# Nanobody variants against acyl carrier protein

The target is a bacterial acyl carrier protein.

Target sequence: METITRKKIEQSCLQTIAVEMGLKSNDLNTEMNLRDDLDIVSLDAMNIIMALEDEFKIEADIETVLEMQKVSDIIDHLEIRINS

Starting nanobody, numbered sequentially along the chain: QVQLQESGGGLVQAGGSLRLSCTTSGFTDGIKLISWFRQAPGEEREFVGAIRTDSGRTYYADSVKGRFTISRDNAKNTFYLQMNSLKTEDTAVYYCAAFVRSPYTGRYGDYWGQGTQVTVSS

The predicted pose of the binder on its target:
Amino acid sequence: METITRKKIEQSCLQTIAVEMGLKSNDLNTEMNLRDDLDIVSLDAMNIIMALEDEFKIEADIETVLEMQKVSDIIDHLEIRINS
Amino acid sequence: QVQLQESGGGLVQAGGSLRLSCTTSGFTDGIKLISWFRQAPGEEREFVGAIRTDSGRTYYADSVKGRFTISRDNAKNTFYLQMNSLKTEDTAVYYCAAFVRSPYTGRYGDYWGQGTQVTVSS
Repeated sequence: METITRKKIEQSCLQTIAVEMGLKSNDLNTEMNLRDDLDIVSLDAMNIIMALEDEFKIEADIETVLEMQKVSDIIDHLEIRINS
Repeated sequence: QVQLQESGGGLVQAGGSLRLSCTTSGFTDGIKLISWFRQAPGEEREFVGAIRTDSGRTYYADSVKGRFTISRDNAKNTFYLQMNSLKTEDTAVYYCAAFVRSPYTGRYGDYWGQGTQVTVSS
């Protein structure tokens, strides 16, 4: 199996958000709204996605990232990019 | 640290063109992305476009595709936003931002200029 599991992508995403926002990953879940629950604005999202691009050696679609609303949207995007 | 300075803003008639500059200084080796944002009074900042520093690949908001172009100076200290076919709704303060990996902490951060006003009159 050449694919990275969704669970592994989720773990990395939550850890990266925790680092970039100064939060604990145990306080996060995938259904949280980026803006409303985590105070992640589009600039924060760009920093988060740039870190995840480095980790997974991918190039995210920045136009798509800027329109995301929930943590799970980031994970969905990463899963597509990593396994494509 | 990275410092950014925008310039080139001003008053222009609708249908006209204007070129903005973003001059970078400080630790520029860590810049992965240069972005342009704009903000009209009472509104949130809106993404305009971006350029990756490694590949030169560009991205644009739907509202500006085909009208705005981002490019880089050969000296690599200056990035441009060429704005063509300007509309009154393009009126805003325009900001450039650098997305940078720190060599000292390994963390990503964003750095902003102070903005330059663009006013498009009908």

All structures and binding outcomes here are computed, and none comes from an experiment.

## 1. Glycine 109 to alanine

Gly109, in the binder's CDR3 loop, only grazes the target's Asn47. What happens when alanine adds a methyl group?

Result: The variant ranks far below the starting design, which remains the baseline. The model cannot place it reliably on the target. So faint a contact does not explain the drop, which may reflect how alanine fits the surrounding loop.

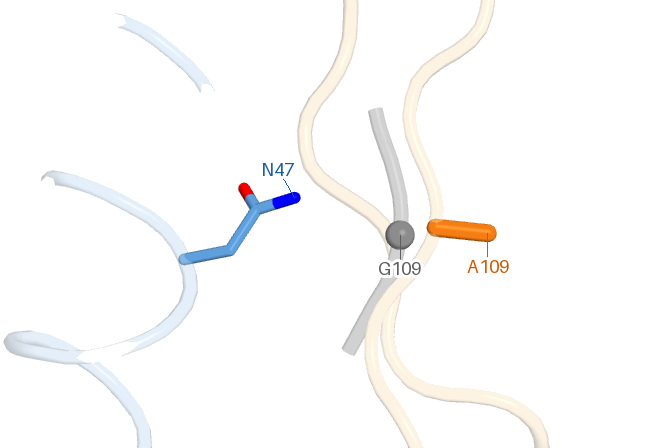
Glycine 109 to alanine beside target Asn47, with the old side chain gray, the new one orange and the target's residues blue. Each close-up shows one of several predicted models, with close polar atoms joined by dashes; the discussion ignores those that don't recur across predictions.

## 2. Tyrosine 59 to leucine

In CDR2, Tyr59 hydrogen-bonds to the target's Glu59 and rests against its Ile62 and Glu63. Can leucine stand in?

Result: By the model, this variant is less likely to bind, and no dependable arrangement emerges. Leucine is hydrophobic but lacks both ring and hydroxyl, so it probably gives up packing along with the hydrogen bond.

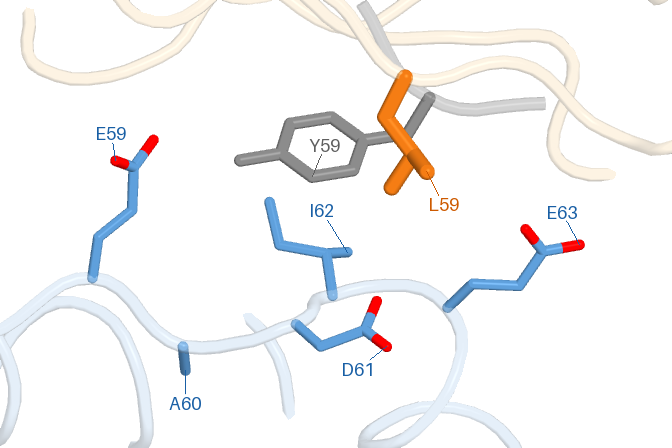
Tyrosine 59 to leucine, with the target's stretch from Glu59 to Glu63.

## 3. Arginine 107 to isoleucine

Arg107 of CDR3 lies against target Val19 and hydrogen-bonds to its backbone. How does isoleucine fare next to that valine?

Result: The mutation is predicted to be severely damaging, leaving the binder's placement uncertain. A short hydrocarbon side chain cannot donate a hydrogen bond, which suggests that arginine's reach and polar tip matter here.

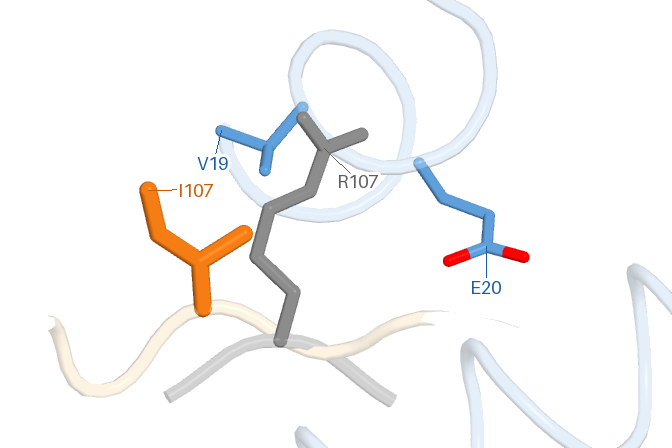
Arginine 107 to isoleucine, with target Val19 and Glu20.

## 4. Arginine 52 to proline

Arg52 in CDR2 forms salt bridges with target Glu53 and Glu59, and also leans on the latter. What does proline do in its place?

Result: The variant ranks lower, with no clear docking position. Proline removes the charge that pairs with both glutamates, and it may also strain the backbone.

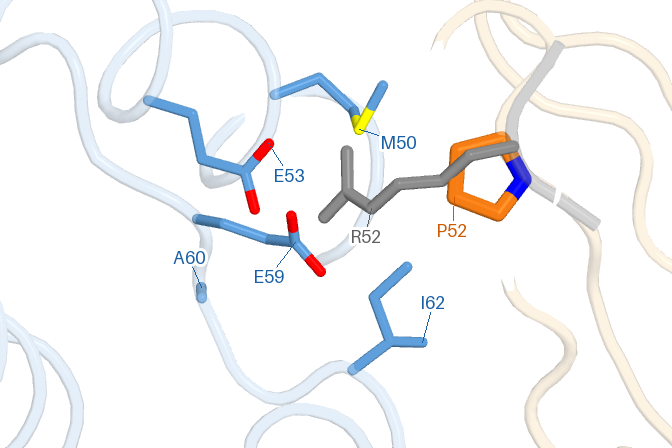
Arginine 52 to proline, laid onto the earlier design's pose, with target Met50, Glu53, Glu59, Ala60 and Ile62.

## 5. Leucine 33 to isoleucine

Leu33 of CDR1 makes a hydrophobic contact with target Ile62. Does changing it to its isomer, isoleucine, matter?

Result: By the score, the variant is far inferior, and the model settles on no convincing complex. Hydrophobicity hardly changes, so shape is the likely cause: isoleucine branches closer to the backbone.

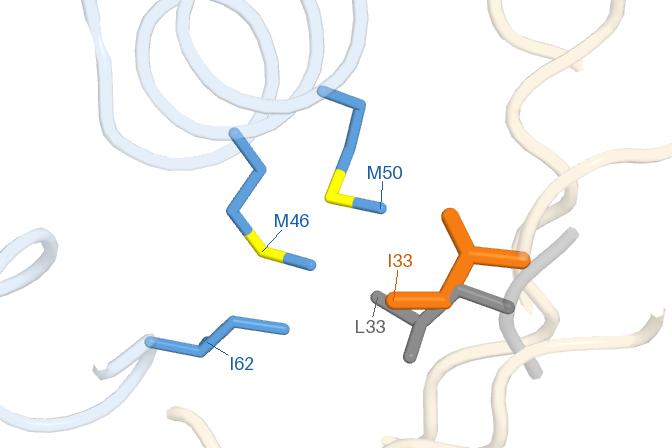
Leucine 33 to isoleucine, with target Met46, Met50 and Ile62.

## 6. Glycine 30 to serine

Gly30, also in CDR1, has no consistent contact with the target. What follows when it becomes serine?

Result: The variant ranks higher and becomes the baseline. Ser30 makes no lasting contact either, so direct interaction does not explain the gain. Serine is less flexible than glycine and may steady the loop.

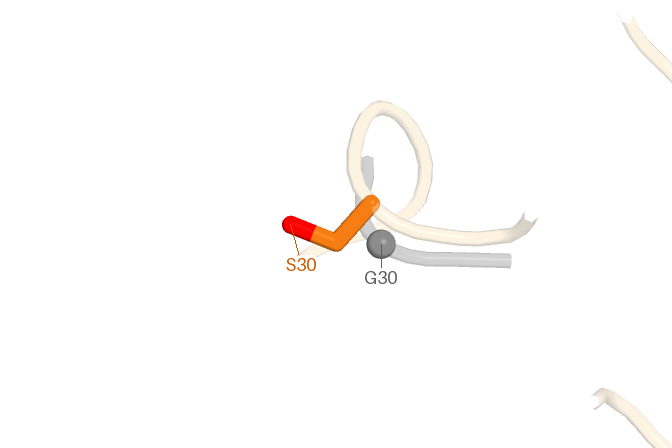
Glycine 30 to serine, with no target residue near enough to draw.

## 7. Tyrosine 59 to tryptophan

The binder's Tyr59 offers a hydrogen bond to target Glu59 and packing to Ile62 and Glu63. How does tryptophan's larger ring compare?

Result: The model finds this variant much less likely to bind and cannot orient it with confidence. Since leucine also ranks lower, the site seems to favor tyrosine's particular size and hydroxyl.

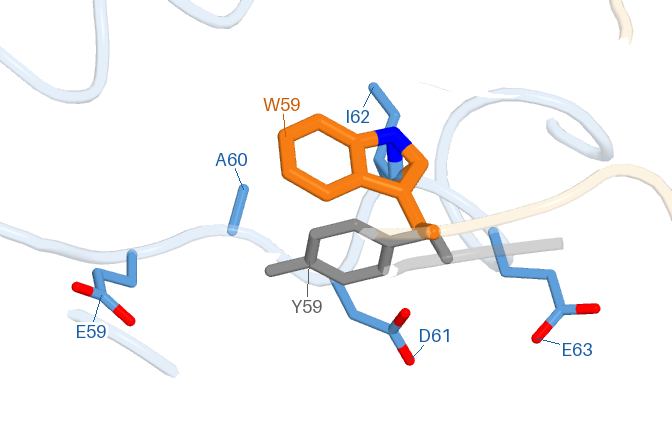
Tyrosine 59 to tryptophan, with target residues Glu59 through Glu63.

## 8. Phenylalanine 99 to methionine

Phe99 in CDR3 sits against Leu43, Met46 and Asn47 on a target helix. Can flexible methionine serve the same surface?

Result: The mutation is predicted to be damaging. Of those partners, Met99 keeps only Leu43. Elsewhere, binder Arg101 meets target Asp54, while binder Leu33 loses target Met50. A broad ring probably covers this helix better than a thin chain.

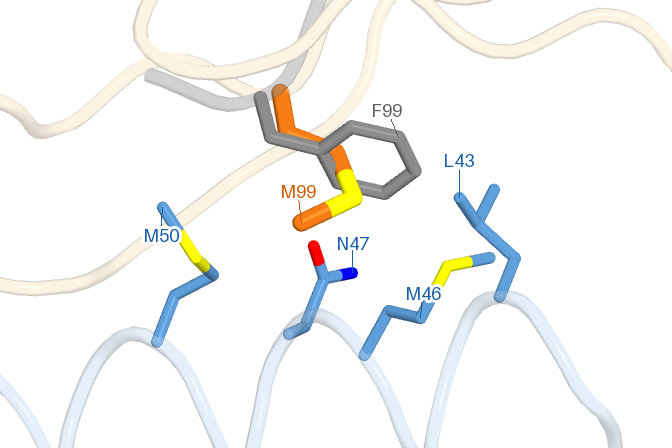
Phenylalanine 99 to methionine, with target Leu43, Met46, Asn47 and Met50.

## 9. Serine 35 to asparagine

Ser35 of CDR1 just brushes target Met46. What comes of a longer polar residue, asparagine?

Result: This variant ranks far lower, and its position on the target is unresolved. The amide may crowd a tight space beside hydrophobic target residues that offer it few hydrogen bonds.

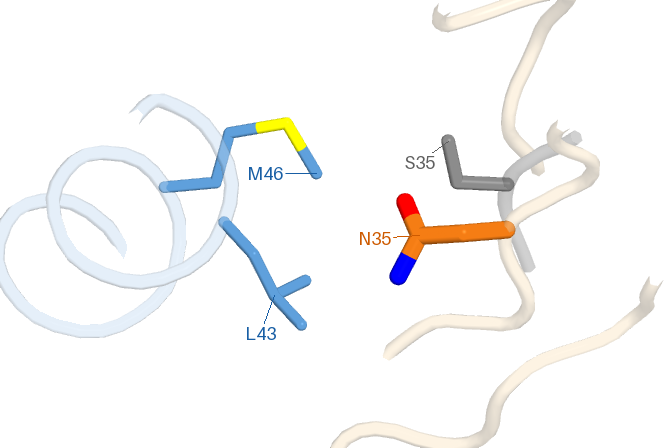
Serine 35 to asparagine, with target Leu43 and Met46.

## 10. Phenylalanine 99 to tyrosine

The ring of binder Phe99 covers target Leu43, Met46 and Asn47. What if tyrosine keeps the ring and adds a hydroxyl?

Result: The variant is inferior by the score. The binder shifts, with Tyr99 hydrogen-bonding to target Glu20 and touching Asn47 and Met50. Binder Phe37 reaches target Ser42, while Arg52 trades contacts with target Glu59, Ala60 and Ile62 for Met50 and Asp54. Satisfying the hydroxyl may draw the ring away from its hydrophobic patch.

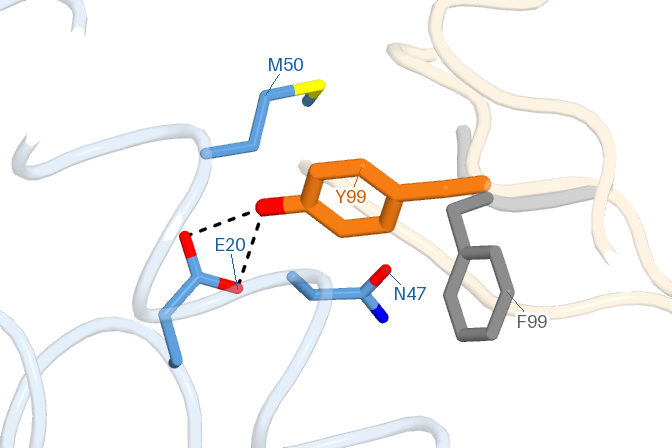
Phenylalanine 99 to tyrosine, the old binder laid onto the new pose, with target Glu20, Asn47 and Met50.

## 11. Tyrosine 108 to glutamine

Tyr108 in CDR3 lies across target Met50, Ala51 and Asp54, hydrogen-bonding to the last. Can glutamine, also a hydrogen-bond donor, take over?

Result: Binding becomes less likely, by the model. Gln108 only skims target Val19 and Glu20, and the binder moves. Its Phe37, Phe47 and Arg52 pick up target Ser42, Ile62 and Met50 respectively, but Arg52 loses contacts with Glu59, Ala60 and Ile62. The tyrosine ring probably helps fix the binder's orientation.

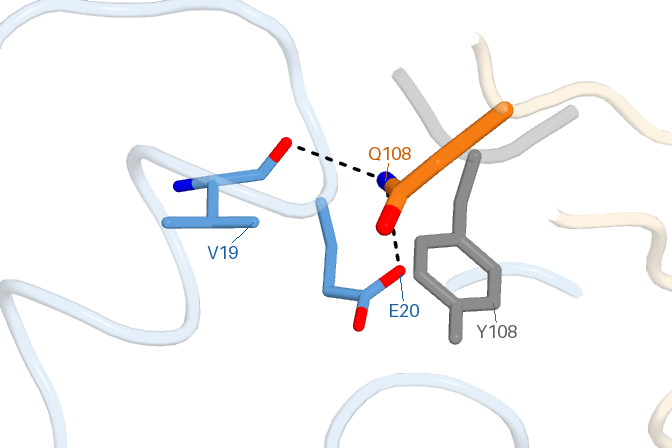
Tyrosine 108 to glutamine, the old binder laid onto the new pose, with target Val19 and Glu20.

## 12. Arginine 52 to valine

In the current baseline, binder Arg52 pairs with target Glu53 and Glu59, touches Ile62 and hydrogen-bonds to the Ala60 backbone. How does small, nonpolar valine do?

Result: It ranks below the baseline. The binder docks differently, with Val52 against target Ile62 and Glu63. That packing apparently cannot make up for the lost salt bridges.

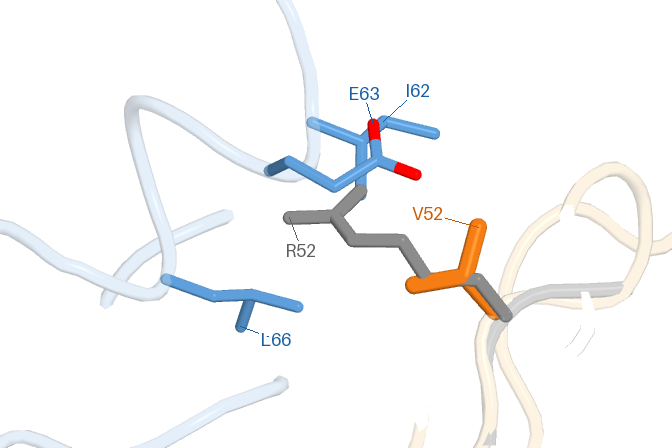
Arginine 52 to valine, the old binder laid onto the new pose, with target Ile62, Glu63 and Leu66.

## 13. Aspartate 110 to proline

Asp110 of CDR3 touches target Leu43 and hydrogen-bonds to Asn47. What is the effect of a rigid, uncharged proline?

Result: The mutation is predicted to be advantageous and joins Ser30 in the baseline. Pro110 keeps the Leu43 contact without the hydrogen bond. Binder Lys32 gains salt bridges to target Glu53 and Asp54, and binder Tyr59 reaches target Asp61. Meanwhile, binder Arg52, Phe99 and Tyr108 let go of target Ile62, Asn47 and Ala51 respectively. Proline may help by stiffening the loop, by suiting the nonpolar leucine, or by removing a negative charge near an acidic target.

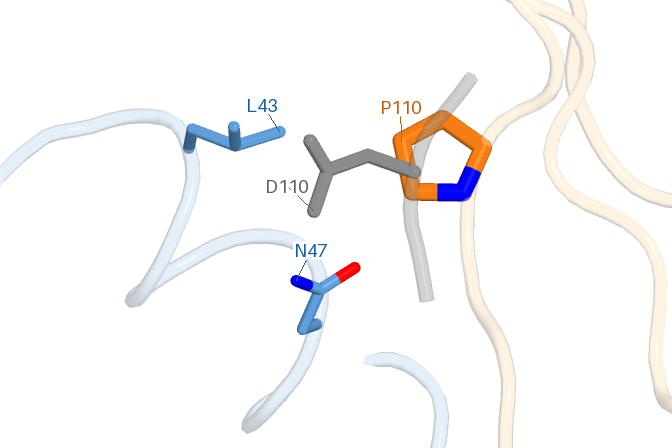
Aspartate 110 to proline, with target Leu43 and Asn47.

## 14. Glycine 109 to glutamine

Binder Gly109, now next to Pro110, still only grazes target Asn47. How does glutamine fare here?

Result: Superior by the score, this variant is the new baseline. Gln109 itself scarcely meets Asn47, but binder Phe37 gains target Met46 and Tyr108 regains target Ala51, so the benefit looks indirect. Glycine is evidently not essential. The contrast with alanine could come from the side chain or from the changed background, and these variants do not separate the two.

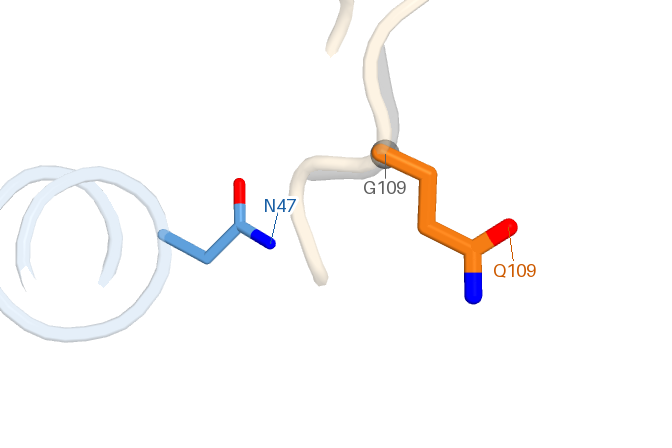
Glycine 109 to glutamine, with target Asn47.

## 15. Arginine 52 to asparagine

Binder Arg52 still bridges target Glu53 and Glu59 and bonds to the Ala60 backbone. Can polar but neutral asparagine fill the role?

Result: The variant ranks lower. Asn52 merely rests against target Glu59. Binder Ser55 and Tyr59 add hydrogen bonds to target Glu59 and the Ala60 backbone respectively, but binder Arg57 swaps its Glu59 salt bridge for packing, and Tyr108 loses target Ala51. All three replacements at position 52 point to the value of a long, positive side chain.

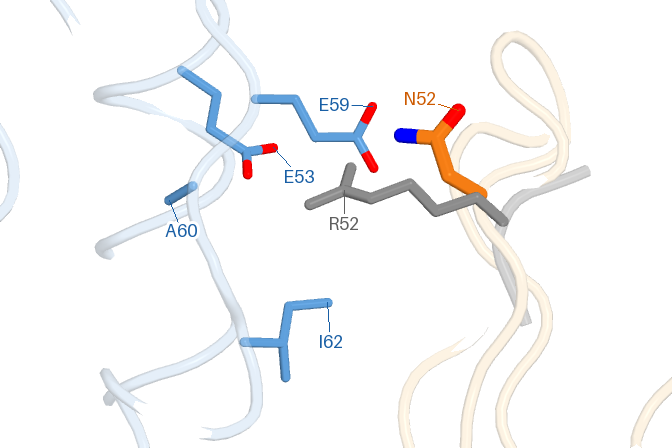
Arginine 52 to asparagine, with target Glu53, Glu59, Ala60 and Ile62.

## 16. Serine 102 to aspartate

Ser102 in CDR3 has no regular partner on the target. Does aspartate's negative charge make a difference?

Result: The mutation is predicted to be tolerated, ranking about level with the baseline, and is not carried forward. Asp102 likewise finds no steady partner, so its charge probably lies too far away to matter.

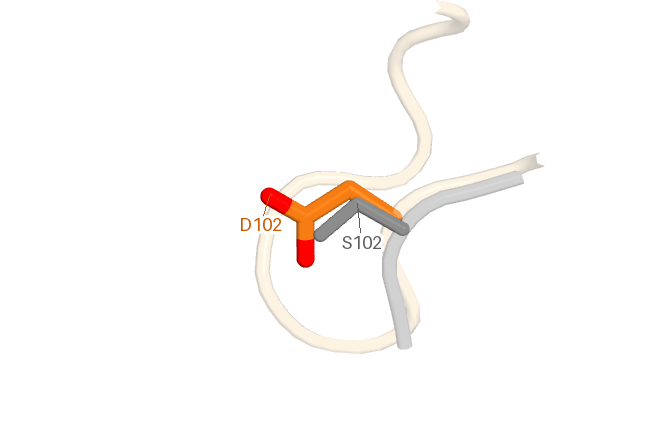
Serine 102 to aspartate, with no target residue close enough to show.

## What the predictions favor

The best design combines glycine 30 to serine, glycine 109 to glutamine and aspartate 110 to proline. It ranks far above the start, and its interface is predicted with confidence.

Final sequence: QVQLQESGGGLVQAGGSLRLSCTTSGFTDSIKLISWFRQAPGEEREFVGAIRTDSGRTYYADSVKGRFTISRDNAKNTFYLQMNSLKTEDTAVYYCAAFVRSPYTGRYQPYWGQGTQVTVSS

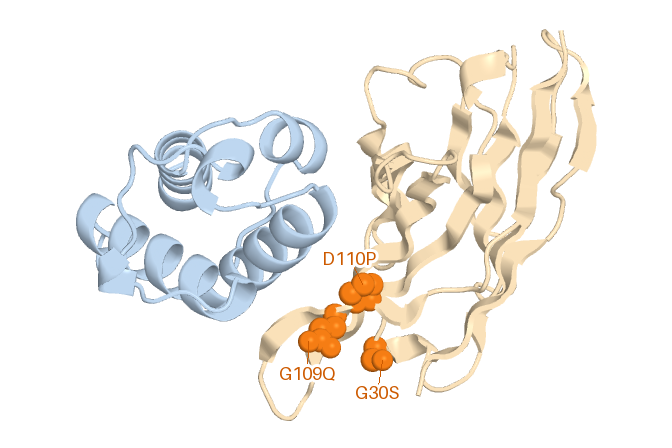
The whole final complex, with the target pale blue, the binder pale orange and the side chains that differ from the start as orange spheres.

The predictions favor well-fitted hydrophobic side chains over the target's Leu43, Met46, Met50 and Ile62. The binder does best with leucine at 33, phenylalanine at 99 and proline at 110. Its tyrosines at 59 and 108 combine packing with hydrogen bonds to target Glu59 and Asp54. Framework Phe37, Phe47 and Trp112 add nonpolar contacts, though no variant tests them.

Around this patch the target is acidic, and the model favors long, positive side chains. Binder Arg52 pairs with target Glu53 and Glu59, and binder Arg107 with target Glu20. The binder's Lys32, Arg57, Lys65 and Arg101 supply further, untested salt bridges. Its Ser30 and Gln109 seem to help indirectly, the latter tested only beside Pro110.

The changes to avoid in the binder, by these predictions, are removing the charge at 52 or 107, altering the rings at 59, 99 or 108, moving the branch at 33 and enlarging Ser35 to asparagine. Alanine at 109 is also disfavored, at least in the starting loop.